The target was a bacterial IAA acetyltransferase, and the sequence used may represent just one of its domains. The site centred on a largely hydrophobic helical stretch, bordered by loops bearing charged side chains.

Target sequence: MDIVHVRSHKKIWLPLLLVGDESEAMIDRYLERGELFVLHDPDARGLCVVTRESGGVAEIKNLAVAAAWRRRGYGKALIEFVCARYASSCHSLQLGTGEVPSTLAFYRACGFVPFDRIPAFFTRNYPRPIVEEGVLLRDMVYLRRRLSAGR

The starting design was a helical minibinder of 92 residues: MRESLRELVERLAEEARRSGEPPIEKAIELVRRLFAAVSERFAELGPEESAEARNVVAAGILKFADEGEDFDFEEVVEEALRVADELDRLLR

Backbone model:
């Protein structure tokens, strides 16, 4: 298994980026300034995009695993890679997500705890309603995890 | 009568060939527009159908993303046509 930092032609990965975030307009807000990581085992199976925010905070803006390969630990592997990579420069890792029980359970199992909420985020910022596992996405729930200084 | 996804891909490929853009930019544009059309057409069938259709597009095209600067635009078109044919059968 190998995780590669993609520095050029990031939009060739749109087919998987759009699985993680349904709007290219939203992806355009973070793709160029963010760092794109692609997980291979041996072929590409998942990706994430991470930005550096103010105050020593890293944020996951996109996390997607190809449908055929879900539930095999790739999402967690990407999160752990990001934690290790950003621990020397950032104190916390955060993300915003829809209030979907399975998604929240996944992030809790990865050590994230809820800490904030943006009301009506998905209904205001996406052109069509987003429904995941029978849940209409409305508010964005923000979760965070402390990054331990490693050397 | 609405054009098929195959006919859409054929039209987009011709537009791209005339554009003068580098092969990677042509591929990105073709994939963007195919993905958008698939999302729009399958949205009416329901969220599971729309999500699966998007996964089919992603699976068919994802292999070219790893080729970096070495991929061939016409091979991308060929795979997009195959994906379009598969999805057109689901829309009938």
């Amino acid at each position: 298994m190998d995780i590669v930092h993609v520095r050029s032609h990031k939009k060739i990965w749109l087919p998987l980026l759009l699985v993680g975030d349904e709007s290219e307009a939203m992806i355009d807000r973070y793709l160029e300034r963010g760092e794109l990581f692609v997980l291979h085992d041996p072929d590409a199976r998942g990706l994430c995009v991470v930005t550096r925010e103010s105050g020593g905070v890293a944020e996951i803006k996109n996390l997607a695993v190809a449908a055929a390969w879900r539930r095999r630990g790739y999402g967690k592997a990407l999160i752990e890679f990001v934690c290790a990579r950003y621990a020397s420069s950032c104190h916390s890792l955060q993300l915003g997500t829809g209030e979907v029980p399975s998604t929240l359970a996944f992030y809790r199992a990865c050590g994230f705890v809820p800490f904030d909420r943006i009301p009506a985020f998905f209904t205001r910022n996406y052109p069509r309603p987003i429904v995941e596992e029978g849940v209409l996405l409305r508010d964005m729930v923000y979760l965070r995890r402390r990054l331990s200084a490693g050397r | 009568m609405r054009e098929s996804l195959r006919e859409l891909v054929e039209r987009l490929a011709e537009e791209a060939r005339r554009s003068g853009e580098p092969p990677i930019e042509k591929a990105i544009e073709l994939v963007r527009r195919l993905f958008a059309a698939v999302s729009e057409r399958f949205a009416e069938l329901g969220p599971e159908e729309s999500a699966e259709a998007r996964n089919v597009v992603a699976a068919g095209i994802l292999k070219f993303a790893d080729e970096g600067e070495d991929f061939d635009f016409e091979e991308v078109v060929e795979e997009a046509l195959r994906v379009a044919d598969e999805l057109d059968r689901l829309l009938r």

All structures and all shifts in binding described here came from computation, and none was checked by experiment.

## Mutant 1: R32Y

Predicted affinity fell with R32Y, leaving the starting design as the running best. On the binder's second helix, R32 had rested against target L14 and formed a salt bridge with target E24. Tyrosine reached both residues but offered E24 only a hydrogen bond, which suggested that the positive charge mattered.

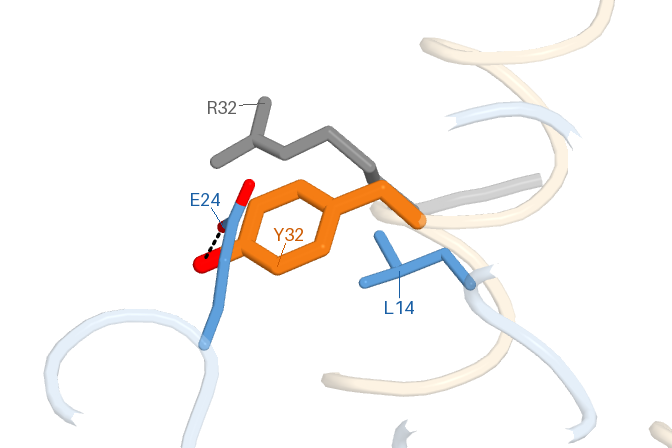
R32Y is shown with the old side chain in gray, the new one in orange, and target L14 and E24 in blue. These views use one predicted model apiece and draw its polar contacts as dashes; the text goes by what most predictions agree on, which may be fewer bonds.

## Mutant 2: I28F

The I28F mutant scored far below the running best. Binder I28, also on helix 2, had nestled against target K11 and I12. With phenylalanine, the binder could not be placed reliably on the target, perhaps because the rigid ring needed more room than isoleucine.

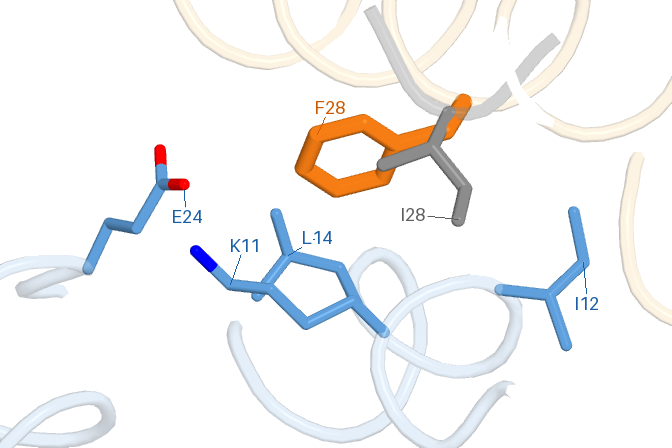
I28F is shown with target K11, I12, L14 and E24.

## Mutant 3: N55E

Computed binding was essentially unchanged by N55E, which was not kept. On helix 3, binder N55 had touched target A67, whereas glutamate met target V19 and made a salt bridge with target R70. The new charge pair may only have offset the lost contact and the cost of drawing a carboxylate out of water.

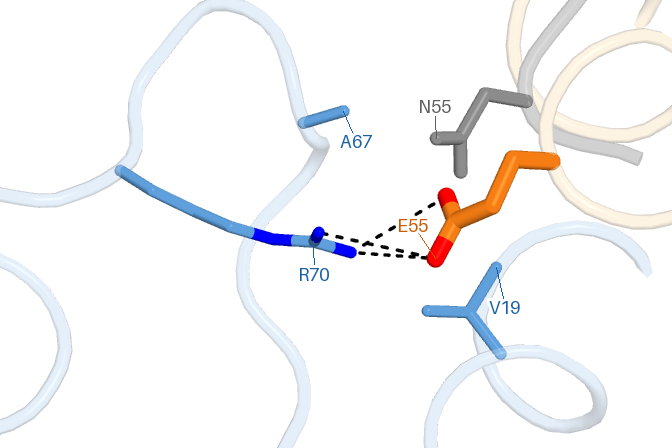
N55E appears alongside target V19, A67 and R70.

## Mutant 4: F35W

F35W scored about level with the running best and was set aside. Both aromatic side chains lay against target P15 and L18 from helix 2, and binder I24 picked up a contact with target I12. Phenylalanine apparently covered this hydrophobic patch adequately already.

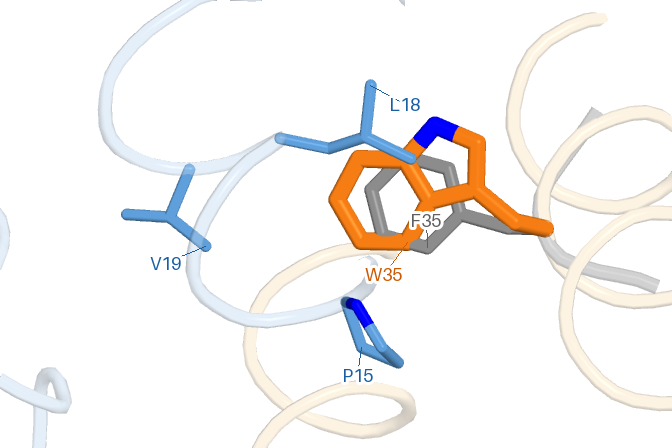
The F35W close-up includes target P15, L18 and V19.

## Mutant 5: R32H

With R32H, computed binding went down sharply. No dependable model of the complex emerged to compare with arginine's contacts to target L14 and E24. Histidine is shorter and mostly neutral, so this result, like the tyrosine one, pointed to a need for a long, positively charged side chain.

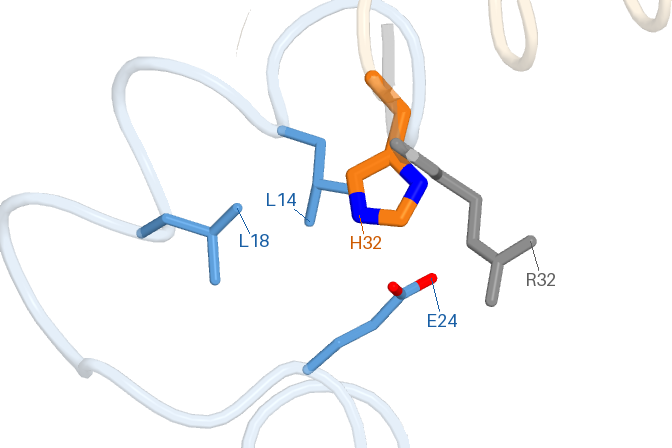
R32H is drawn with target L14, L18 and E24.

## Mutant 6: I24R

The I24R mutant was expected to be a weaker binder than the running best. Isoleucine on helix 2 had leaned on target H9. Arginine met target I12 instead, and binder I61 lost its contact with target P15. A long, charged residue here may have disturbed the way the helices sat on the target.

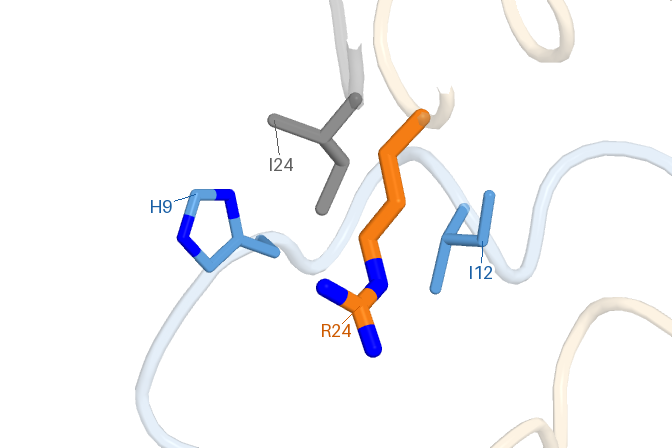
I24R is shown beside target H9 and I12.

## Mutant 7: D66L

Predicted affinity decreased steeply with D66L. In the loop after helix 3, binder D66 had touched target W13 and hydrogen-bonded to target H40. The mutant gave no trustworthy bound arrangement, so this result alone could not distinguish the cost of removing aspartate from that of adding leucine.

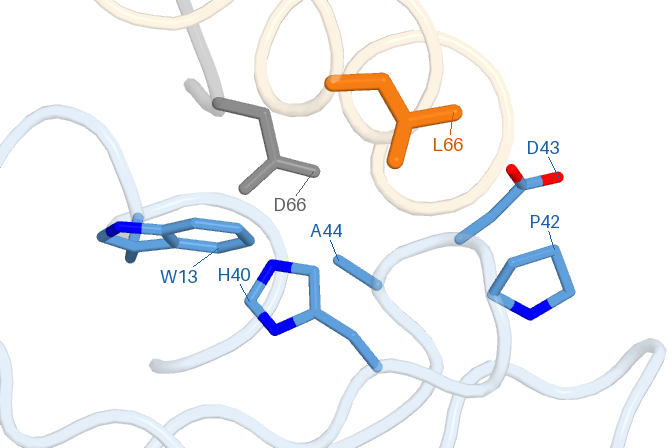
D66L appears with target W13, H40, P42, D43 and A44.

## Mutant 8: S50R

Predicted affinity rose with S50R, and this mutant became the running best. Serine on helix 3 had made no lasting contact with the target, but arginine was long enough to form a salt bridge with target E22. Binder R54 also gained a hydrogen bond to the backbone of target L18, as did binder N55 to target R70. Together, these interactions seemed to outweigh any repulsion from target R128 nearby.

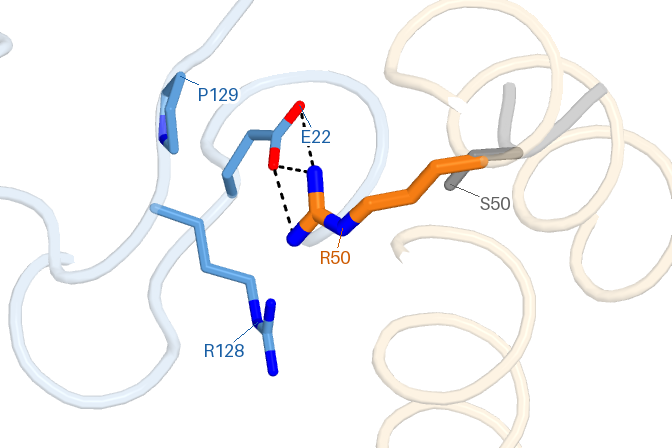
S50R is drawn with target E22, R128 and P129.

## Mutant 9: V31W

Adding V31W sent computed binding up substantially, and it was carried forward with S50R. Valine on helix 2 had sat against target P15, which tryptophan only grazed, so the direct contact did not explain the gain. Elsewhere, binder F35 now reached target V19 and binder I61 reached target I12. The large ring may have worked indirectly, by adjusting how its neighbours fitted.

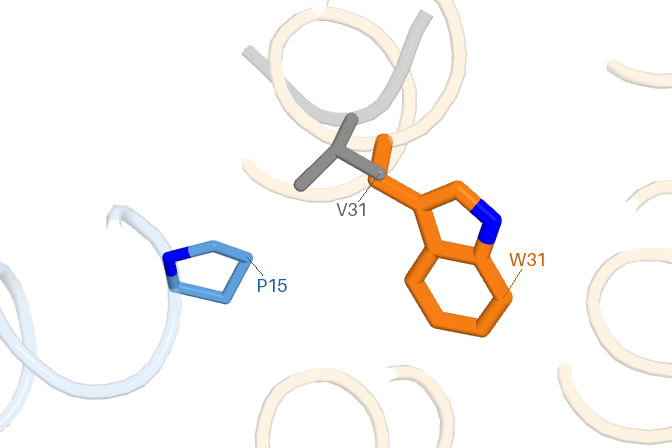
The V31W close-up includes target P15.

## Mutant 10: I28E

I28E scored far below the S50R/V31W running best. Glutamate still lay against target K11 and I12, but binder F35 lost touch with target V19. Partly burying a charge beside I12 was probably costly, even with a lysine close by. Taken with I28F, this suggested that the position needed both hydrophobicity and moderate size.

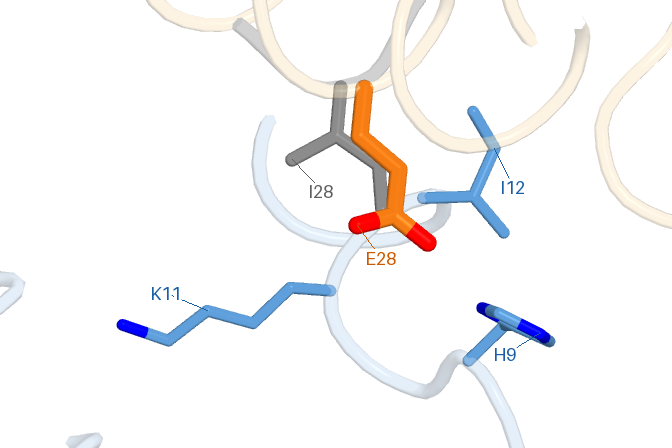
I28E is shown with target H9, K11 and I12.

## Mutant 11: L62F

Computed binding went down with L62F. On helix 3, leucine had fitted against target W13 and L16. Phenylalanine kept those partners and extended to target A44 and A66, while binder I61 lost its contact with target P15. Touching more residues need not mean a better fit, and the ring may have propped this helix away from the central patch.

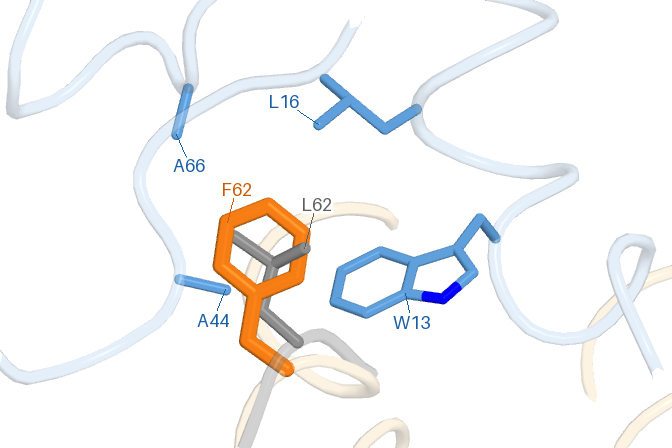
L62F appears among target W13, L16, A44 and A66.

## Mutant 12: R50K

The R50K substitution was expected to give a weaker binder, so arginine stayed. Lysine preserved the salt bridge to target E22 and avoided the close approach to target R128, but binder R54 lost its own salt bridge to E22. Arginine's broad guanidinium group may have supported the local polar network in a way that charge alone could not.

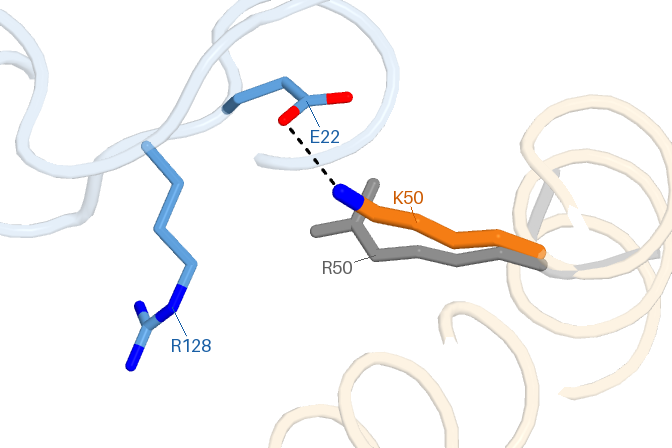
R50K is drawn beside target E22 and R128.

## Mutant 13: E69S

Predicted affinity held roughly steady with E69S, which was not retained. Binder E69, in a loop, had rested on target H9 and hydrogen-bonded to it, whereas serine made no persistent contact. This peripheral interaction probably contributed little, as is common where water can supply similar hydrogen bonds.

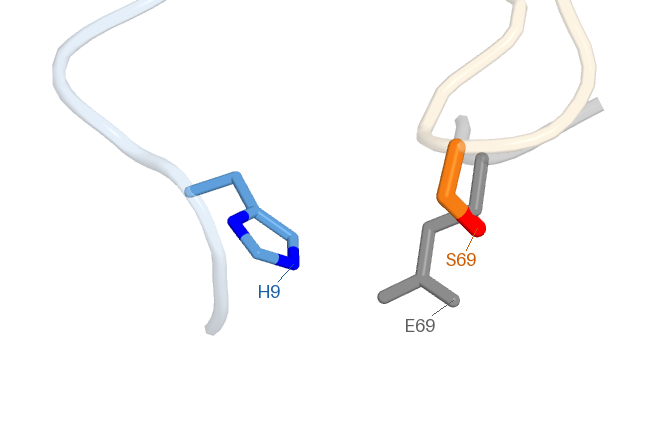
E69S is shown with target H9.

## Mutant 14: I61S

I61S scored above the running best and was kept along with S50R and V31W. Isoleucine on helix 3 had contacted target I12 and P15, while serine retained only P15. Binder W31 now settled against P15, although binder I24 lost a contact with I12. The smaller residue plausibly made room for the tryptophan, but I61S was never tested without it.

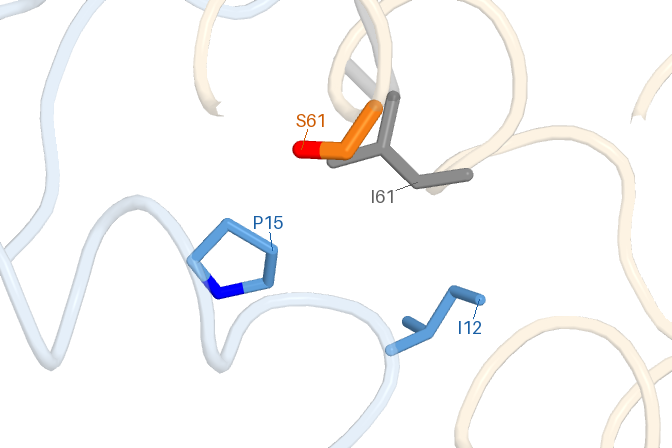
The I61S close-up includes target I12 and P15.

## Mutant 15: D66G

D66G left computed binding about where it was, and the running best kept its aspartate. Glycine gave up the contact and hydrogen bond with target H40 and only brushed target W13, while binder W31 slipped from target P15. Aspartate's contacts therefore seemed dispensable, at least in this background. The earlier D66L result more likely reflected a poor fit of leucine in this loop.

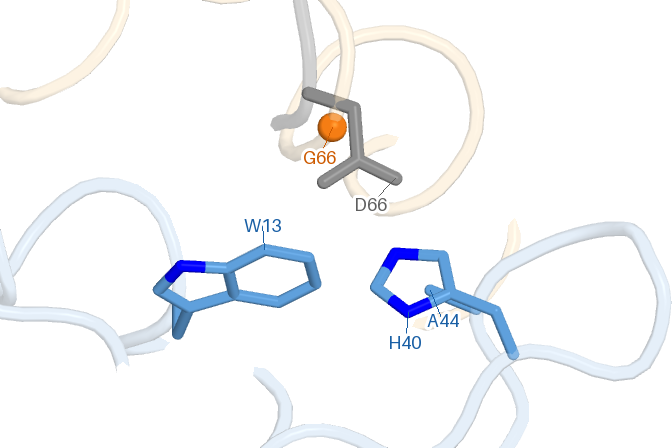
D66G appears with target W13, H40 and A44.

## The final design

The best design overall was V31W/S50R/I61S. Its predicted affinity was far above that of the start, and its interface was modelled with confidence.

Final sequence: MRESLRELVERLAEEARRSGEPPIEKAIELWRRLFAAVSERFAELGPEERAEARNVVAAGSLKFADEGEDFDFEEVVEEALRVADELDRLLR

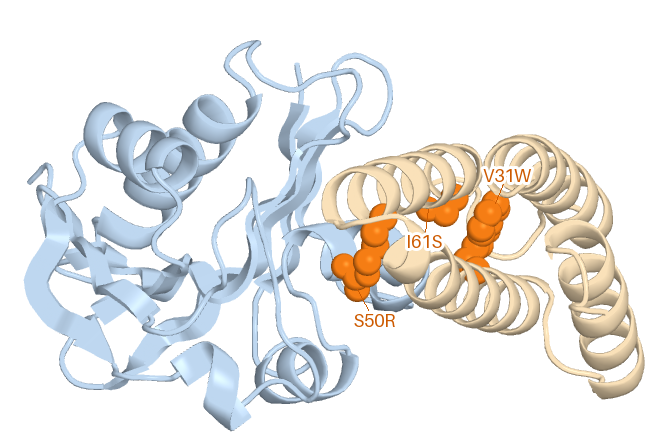
The whole final complex is shown with the target in pale blue, the binder in pale orange, and the side chains of V31W/S50R/I61S as orange spheres.

## What this target wants from a binder

The predictions favored a closely fitted hydrophobic face over the target helix from K11 to V19. On the binder, this meant medium-sized aliphatic residues at 28 and 62, phenylalanine or tryptophan at 35, and tryptophan at 31 accompanied by a small residue, serine, at 61. Isoleucine was preferred to arginine at 24. Binder A58 and A65 also lined this face but were never varied.

Around that core, the predictions favored binder arginines facing the target's acidic residues: R32 opposite E24, and R50, alongside the unvaried R54, opposite E22. Polar positions at the binder's edge were more forgiving, accepting glutamate at 55, glycine at 66 and serine at 69 with little change.

The substitutions most worth avoiding, given their large computed losses, were phenylalanine or glutamate at 28, histidine at 32 and leucine at 66. Arginine at 24, tyrosine at 32, lysine in place of arginine at 50 and phenylalanine at 62 carried smaller but clear predicted costs.